# Fitting an antibody to a four helix bundle

The surface this antibody Fv covers is mostly helical, mixing hydrophobic side chains with glutamates, glutamines and histidines. It belongs to a four helix bundle protein from Flavobacteriales. All structures and binding outcomes here are computer predictions, not measurements.

Target: MRFTSKSDLLLPLHHIQRAIHAFFAEVNEQALQLIMHHPECEAEAQRIVRKSNSLLRQHIGTFKSTLWQTNTDSAALKKLCNDAQTDSLKLLRRIQQAAANPEAFAAARPTNKKA

Starting binder: VH: QVQLVQSGAEVKKTGSSVKVSCKASGYNISDGLVHWVRQAPGQALEWMGHFYASWGFLKYNDKFKGRVTLTVDRSMSTAYMELSSLRSEDTAMYYCKTIYKKRDYWGQGTMVTVSS VL: DIVMTQSPDSLAVSLGERATINCKSSQSFFLGLPLIPTVTWYQQKPGQPPKLLIYWTSIRGSGVPDRFSGSGSGTDFTLTISSLQAEDVAVYYCQNLGSSGYTFGQGTKVEIK

Binder residues are marked heavy or light, and numbering runs sequentially along each chain. Each trial makes swaps in the parent, the best design so far.

## Heavy L33->V + light P34->R

Does predicted binding survive heavy L33->V + light P34->R intact?

Yes, it is about the same, and the parent stays. The smaller valine still rests against target L32 and M36, while the arginine loses proline's faint touch on target Q85. New contacts elsewhere, including a salt bridge from heavy K59 to target E29, bring no net gain.

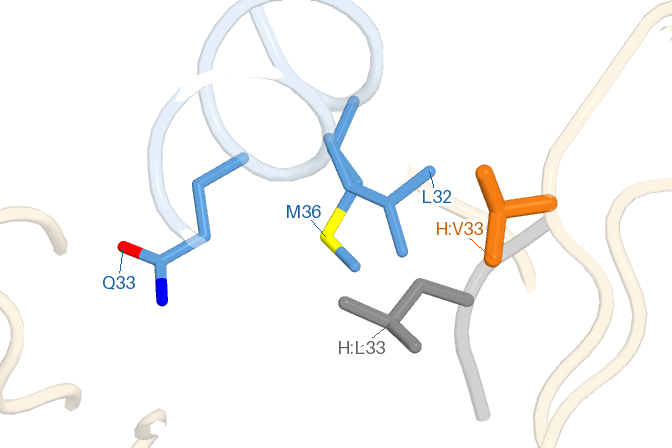
Heavy L33->V is shown with the old side chain gray, the new one orange, and target L32, Q33 and M36 blue. Throughout, dashed lines are the polar contacts of just the one model drawn; the text counts only contacts that most of the models share.

## Heavy Y52->L + light F30->L

How does heavy Y52->L + light F30->L change binding?

It erodes predicted binding severely, and both swaps are dropped. In the parent, heavy Y52 lies against target L32, and light F30 against target A19. The variant cannot be placed reliably on the target, so contacts cannot tell which swap is responsible.

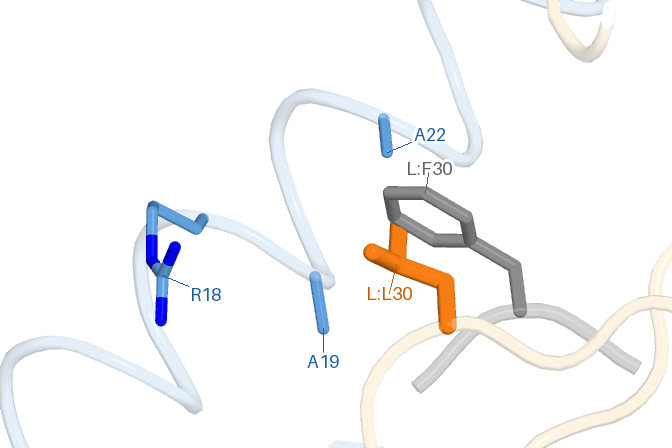
Light F30->L is shown with target R18, A19 and A22.

## Heavy F57->W + light L97->N

Is heavy F57->W + light L97->N better, worse or the same as the parent?

Better, by prediction, and both swaps carry forward. Phenylalanine meets only target L32, whereas the broader tryptophan also reaches N28 and V49. Light position 97 trades packing against target Q33 for a backbone hydrogen bond with Q30, and light L33 leaves target F23. The wider ring, the new bond or both may help.

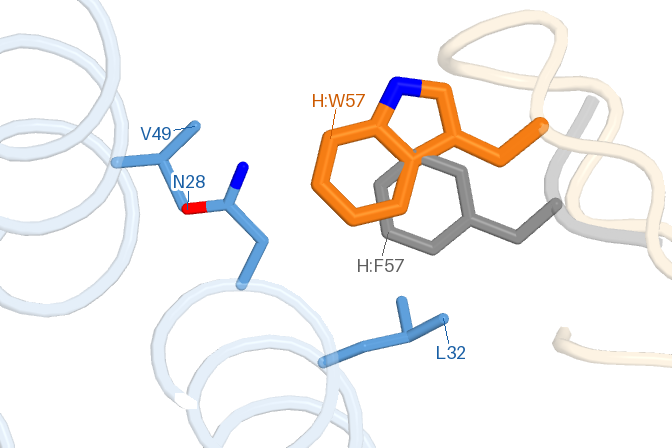
Heavy F57->W is shown with target N28, L32 and V49.

## Heavy Y52->F

Does the antibody bind better with heavy Y52->F?

No, predicted binding is about the same, so tyrosine stays. Both rings cover target L32 and M36, which suggests that the hydroxyl adds little on this hydrophobic patch.

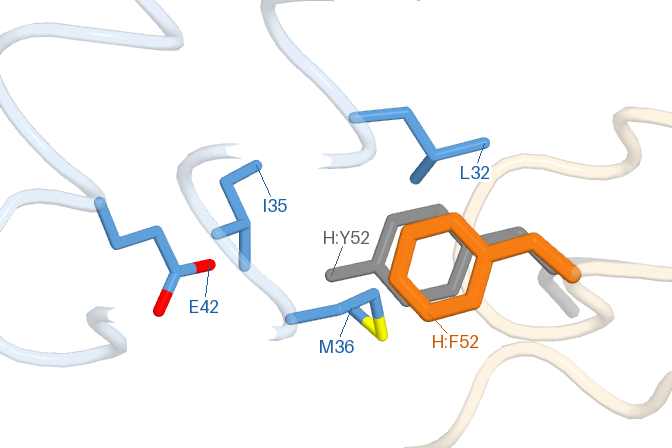
Heavy Y52->F is shown with target L32, I35, M36 and E42.

## Light F30->L

How would light F30->L change the interaction?

It is not expected to change it, and the parent stands. Here phenylalanine only grazes target M1, and leucine finds no lasting partner. This casts suspicion on heavy Y52->L for the earlier loss, although the parent has since changed.

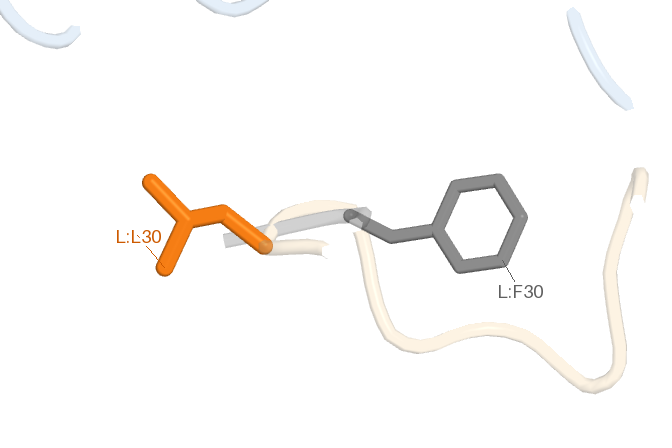
Light F30->L is shown with no target residue near enough to draw.

## Heavy I99->P

Does the heavy I99->P variant bind more tightly than the parent?

Yes, it is predicted to, and it becomes the parent. Isoleucine contacts target M36 and H37. Proline keeps only M36, but heavy K102 gains a backbone hydrogen bond to target H37, and light L33 meets target C81. Proline restricts the backbone, so it may hold CDR-H3 in a shape that suits the end of this target helix.

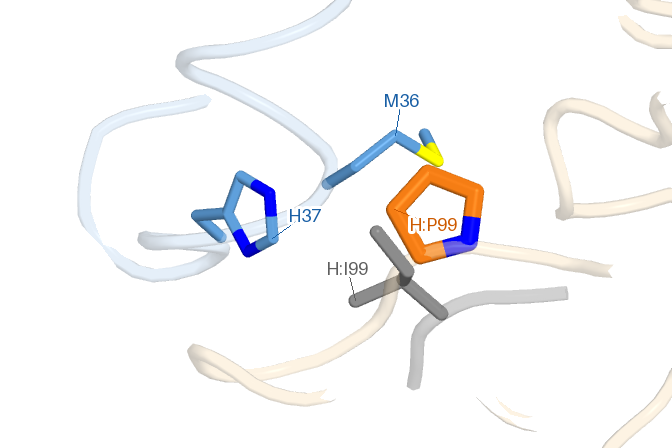
Heavy I99->P is shown with target M36 and H37.

## Heavy Y100->H + heavy K102->R + light S99->F

Does binding survive heavy Y100->H + heavy K102->R + light S99->F?

Yes, computed binding holds level, and the parent stays. Phenylalanine extends serine's packing on target A25 and E26 to A22 and E29, but gives up the side-chain hydrogen bond to E26. Histidine, like tyrosine, only skims the target. Arginine loses the backbone bond to target H37, which heavy K101 picks up. These gains and losses may cancel.

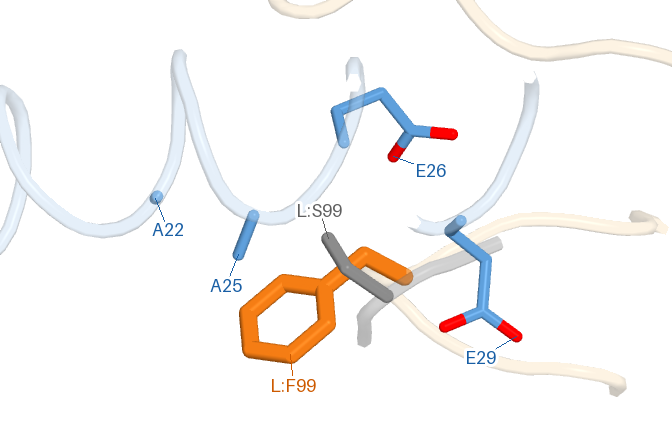
Light S99->F is shown with target A22, A25, E26 and E29.

## Heavy S54->G + heavy K102->R

Briefly, what does heavy S54->G + heavy K102->R do to binding?

It leaves predicted binding as is, and neither swap is kept. Heavy position 54 has no stable target contact either way. Arginine retains the backbone bond to target H37 and also leans on H38, without evident benefit.

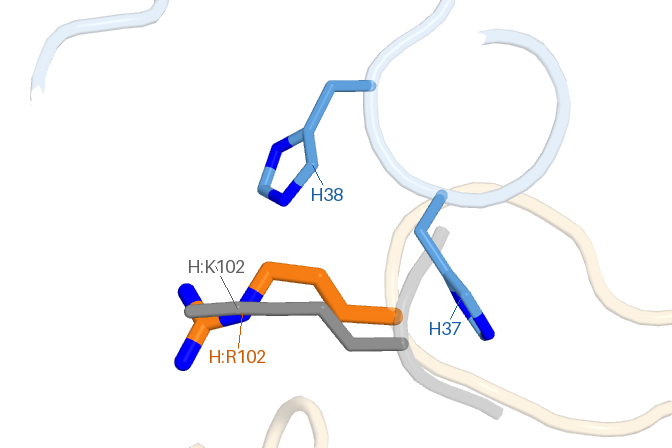
Heavy K102->R is shown with target H37 and H38.

## Heavy W57->N + heavy K102->R + light T38->I

Is heavy W57->N + heavy K102->R + light T38->I better, worse or the same for binding?

Worse, by prediction, so the parent stands. Tryptophan spans target N28, L32 and V49, while the small, polar asparagine hardly reaches L32. The bond to target H37 passes from heavy position 102 to heavy K101, and isoleucine presses on target Q30, which threonine only brushes. Losing the large ring is a plausible cause, though it is not tested alone.

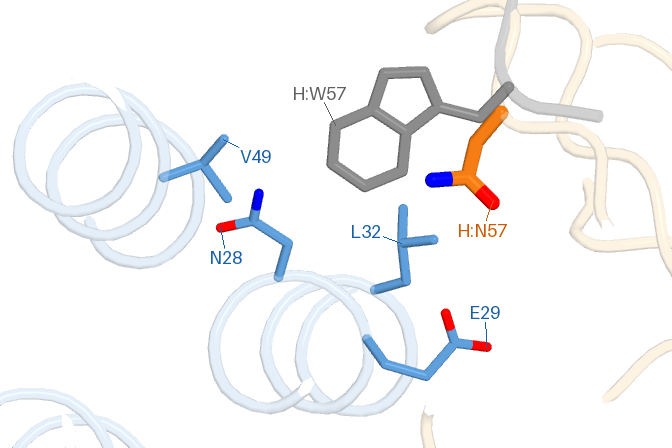
Heavy W57->N is shown with target N28, E29, L32 and V49.

## Light F30->L + light S99->F

Does the antibody bind better with light F30->L + light S99->F?

No, modelled binding is about the same, and the parent stays. Light position 30 moves from target A19 to H15 and R18. Light F99 again trades a hydrogen bond for wider coverage of the helix. Light L31 and L33 lose target I16 and C81 respectively, so contact seems mainly redistributed.

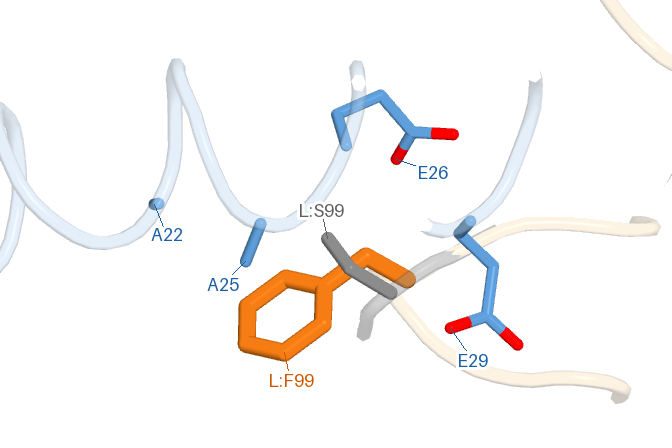
Light S99->F is shown with target A22, A25, E26 and E29.

## Heavy Y52->Q + heavy Y100->H + light T38->P

How would heavy Y52->Q + heavy Y100->H + light T38->P change the interaction?

It is predicted to weaken it greatly, and the swaps are dropped. Glutamine keeps target L32 but loses M36, while histidine remains peripheral. Proline settles against target Q30, yet CDR-L1 contacts rearrange and light Y102 loses its hydrogen bond to target Q33. Proline may distort that loop, but the swaps' effects cannot be separated here.

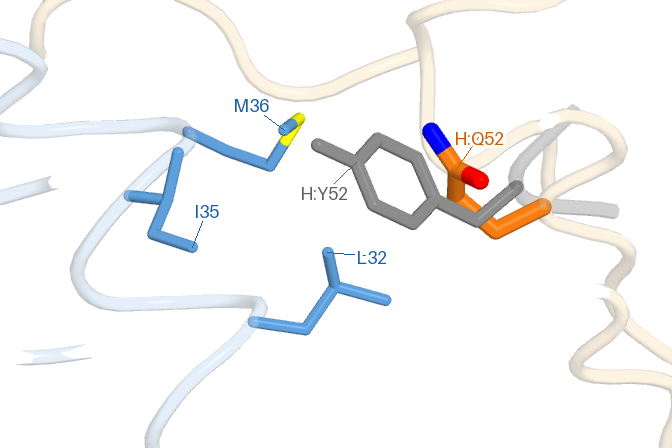
Heavy Y52->Q is shown with target L32, I35 and M36.

## Heavy Y52->Q + light F30->I

Does heavy Y52->Q + light F30->I give tighter binding than the parent?

No, predicted binding is essentially unchanged, and the parent remains. Glutamine again loses target M36, isoleucine preserves the contact with target A19, and heavy W57 shifts from target V49 toward A25 and E29. Since glutamine is tolerated here, light T38->P or the combination more likely explains the preceding loss.

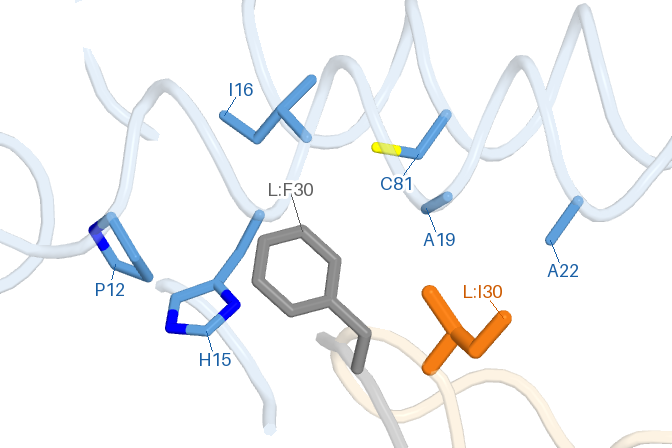
Light F30->I is shown with target P12, H15, I16, A19, A22 and C81.

## Heavy Y100->N + light L35->F + light I36->A

Does binding come through heavy Y100->N + light L35->F + light I36->A intact?

Yes, it is predicted to stay about level, and the parent is kept. Asparagine only skims target M36, phenylalanine finds target Q96 where leucine has no steady partner, and alanine loses faint contacts with target E26 and L89. The binder shifts, and light Y55 loses its hydrogen bond to target H38. The contacts do not clearly explain the tie.

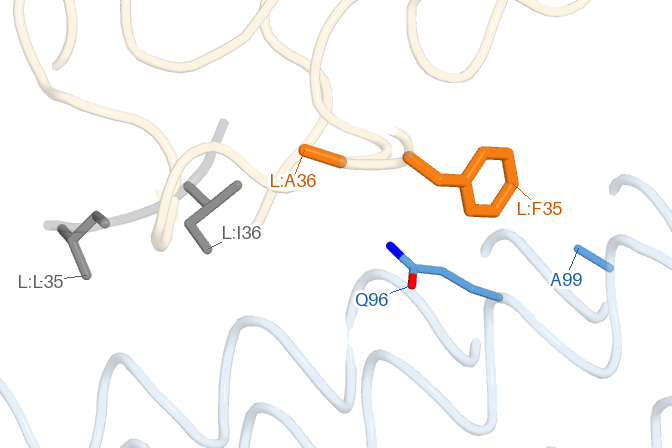
Light L35->F + light I36->A is shown with target Q96 and A99, the old binder overlaid on the new pose.

## Heavy K102->R + light L31->G + light S99->F

In short, how does heavy K102->R + light L31->G + light S99->F change binding?

It boosts predicted binding, and all three swaps are kept. Arginine holds the backbone bond to target H37 and adds contact with H38. Phenylalanine covers target A22, A25 and E26, keeping only the backbone bond to E26. Glycine gives up leucine's packing against target I16 and just brushes H15, A19 and C81.

The other two swaps bring no gain in earlier combinations, so glycine's flexibility may let them settle better. No trial tests it alone.

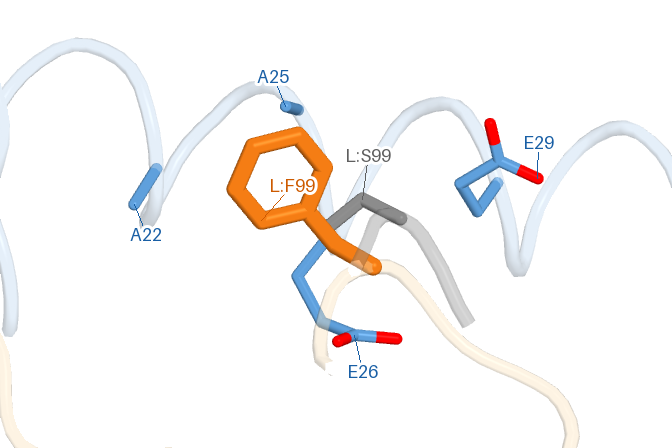
Light S99->F is shown with target A22, A25, E26 and E29.

## What does this target want from a binder?

The best design carries heavy F57->W + I99->P + K102->R and light L31->G + L97->N + S99->F. It is predicted to bind far better than the start, with a confidently modelled interface.

Its sequence: VH: QVQLVQSGAEVKKTGSSVKVSCKASGYNISDGLVHWVRQAPGQALEWMGHFYASWGWLKYNDKFKGRVTLTVDRSMSTAYMELSSLRSEDTAMYYCKTPYKRRDYWGQGTMVTVSS VL: DIVMTQSPDSLAVSLGERATINCKSSQSFFGGLPLIPTVTWYQQKPGQPPKLLIYWTSIRGSGVPDRFSGSGSGTDFTLTISSLQAEDVAVYYCQNNGFSGYTFGQGTKVEIK

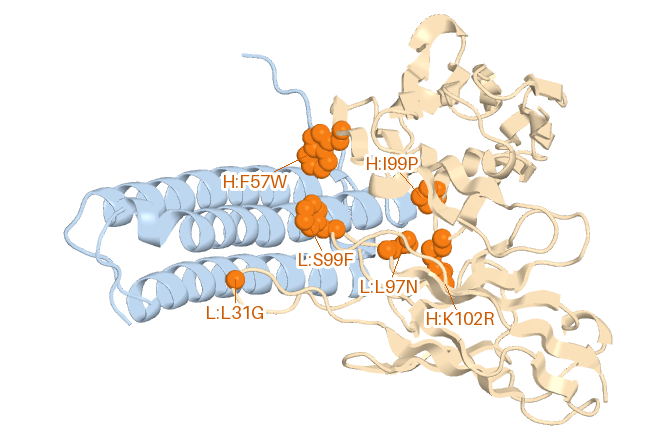
The whole final complex shows the target pale blue, the binder pale orange, and side chains changed from the start as orange spheres.

The predictions favor broad hydrophobic cover over target L32, I35, M36 and V49, supplied by heavy L33, Y52, W55 and W57. Near target M36 and H37, they favor proline at heavy 99, the only swap shown to help alone, with backbone hydrogen bonds from heavy K101 and R102.

On the light chain, they favor polar N97 beside target Q30, and aromatic F99 together with flexible G31, each as part of a combination. Heavy H50 and light Y102 hydrogen-bond to target E29, while light Y55 and W56 lay rings against target H37 and L34 respectively, though none of these four is varied.

Heavy positions 54 and 100 and light position 30 appear tolerant. The swaps to be wary of are heavy W57->N, heavy Y52->L and replacements of light T38, especially proline, although each is seen only alongside other swaps. Added contacts alone often leave predicted binding unchanged.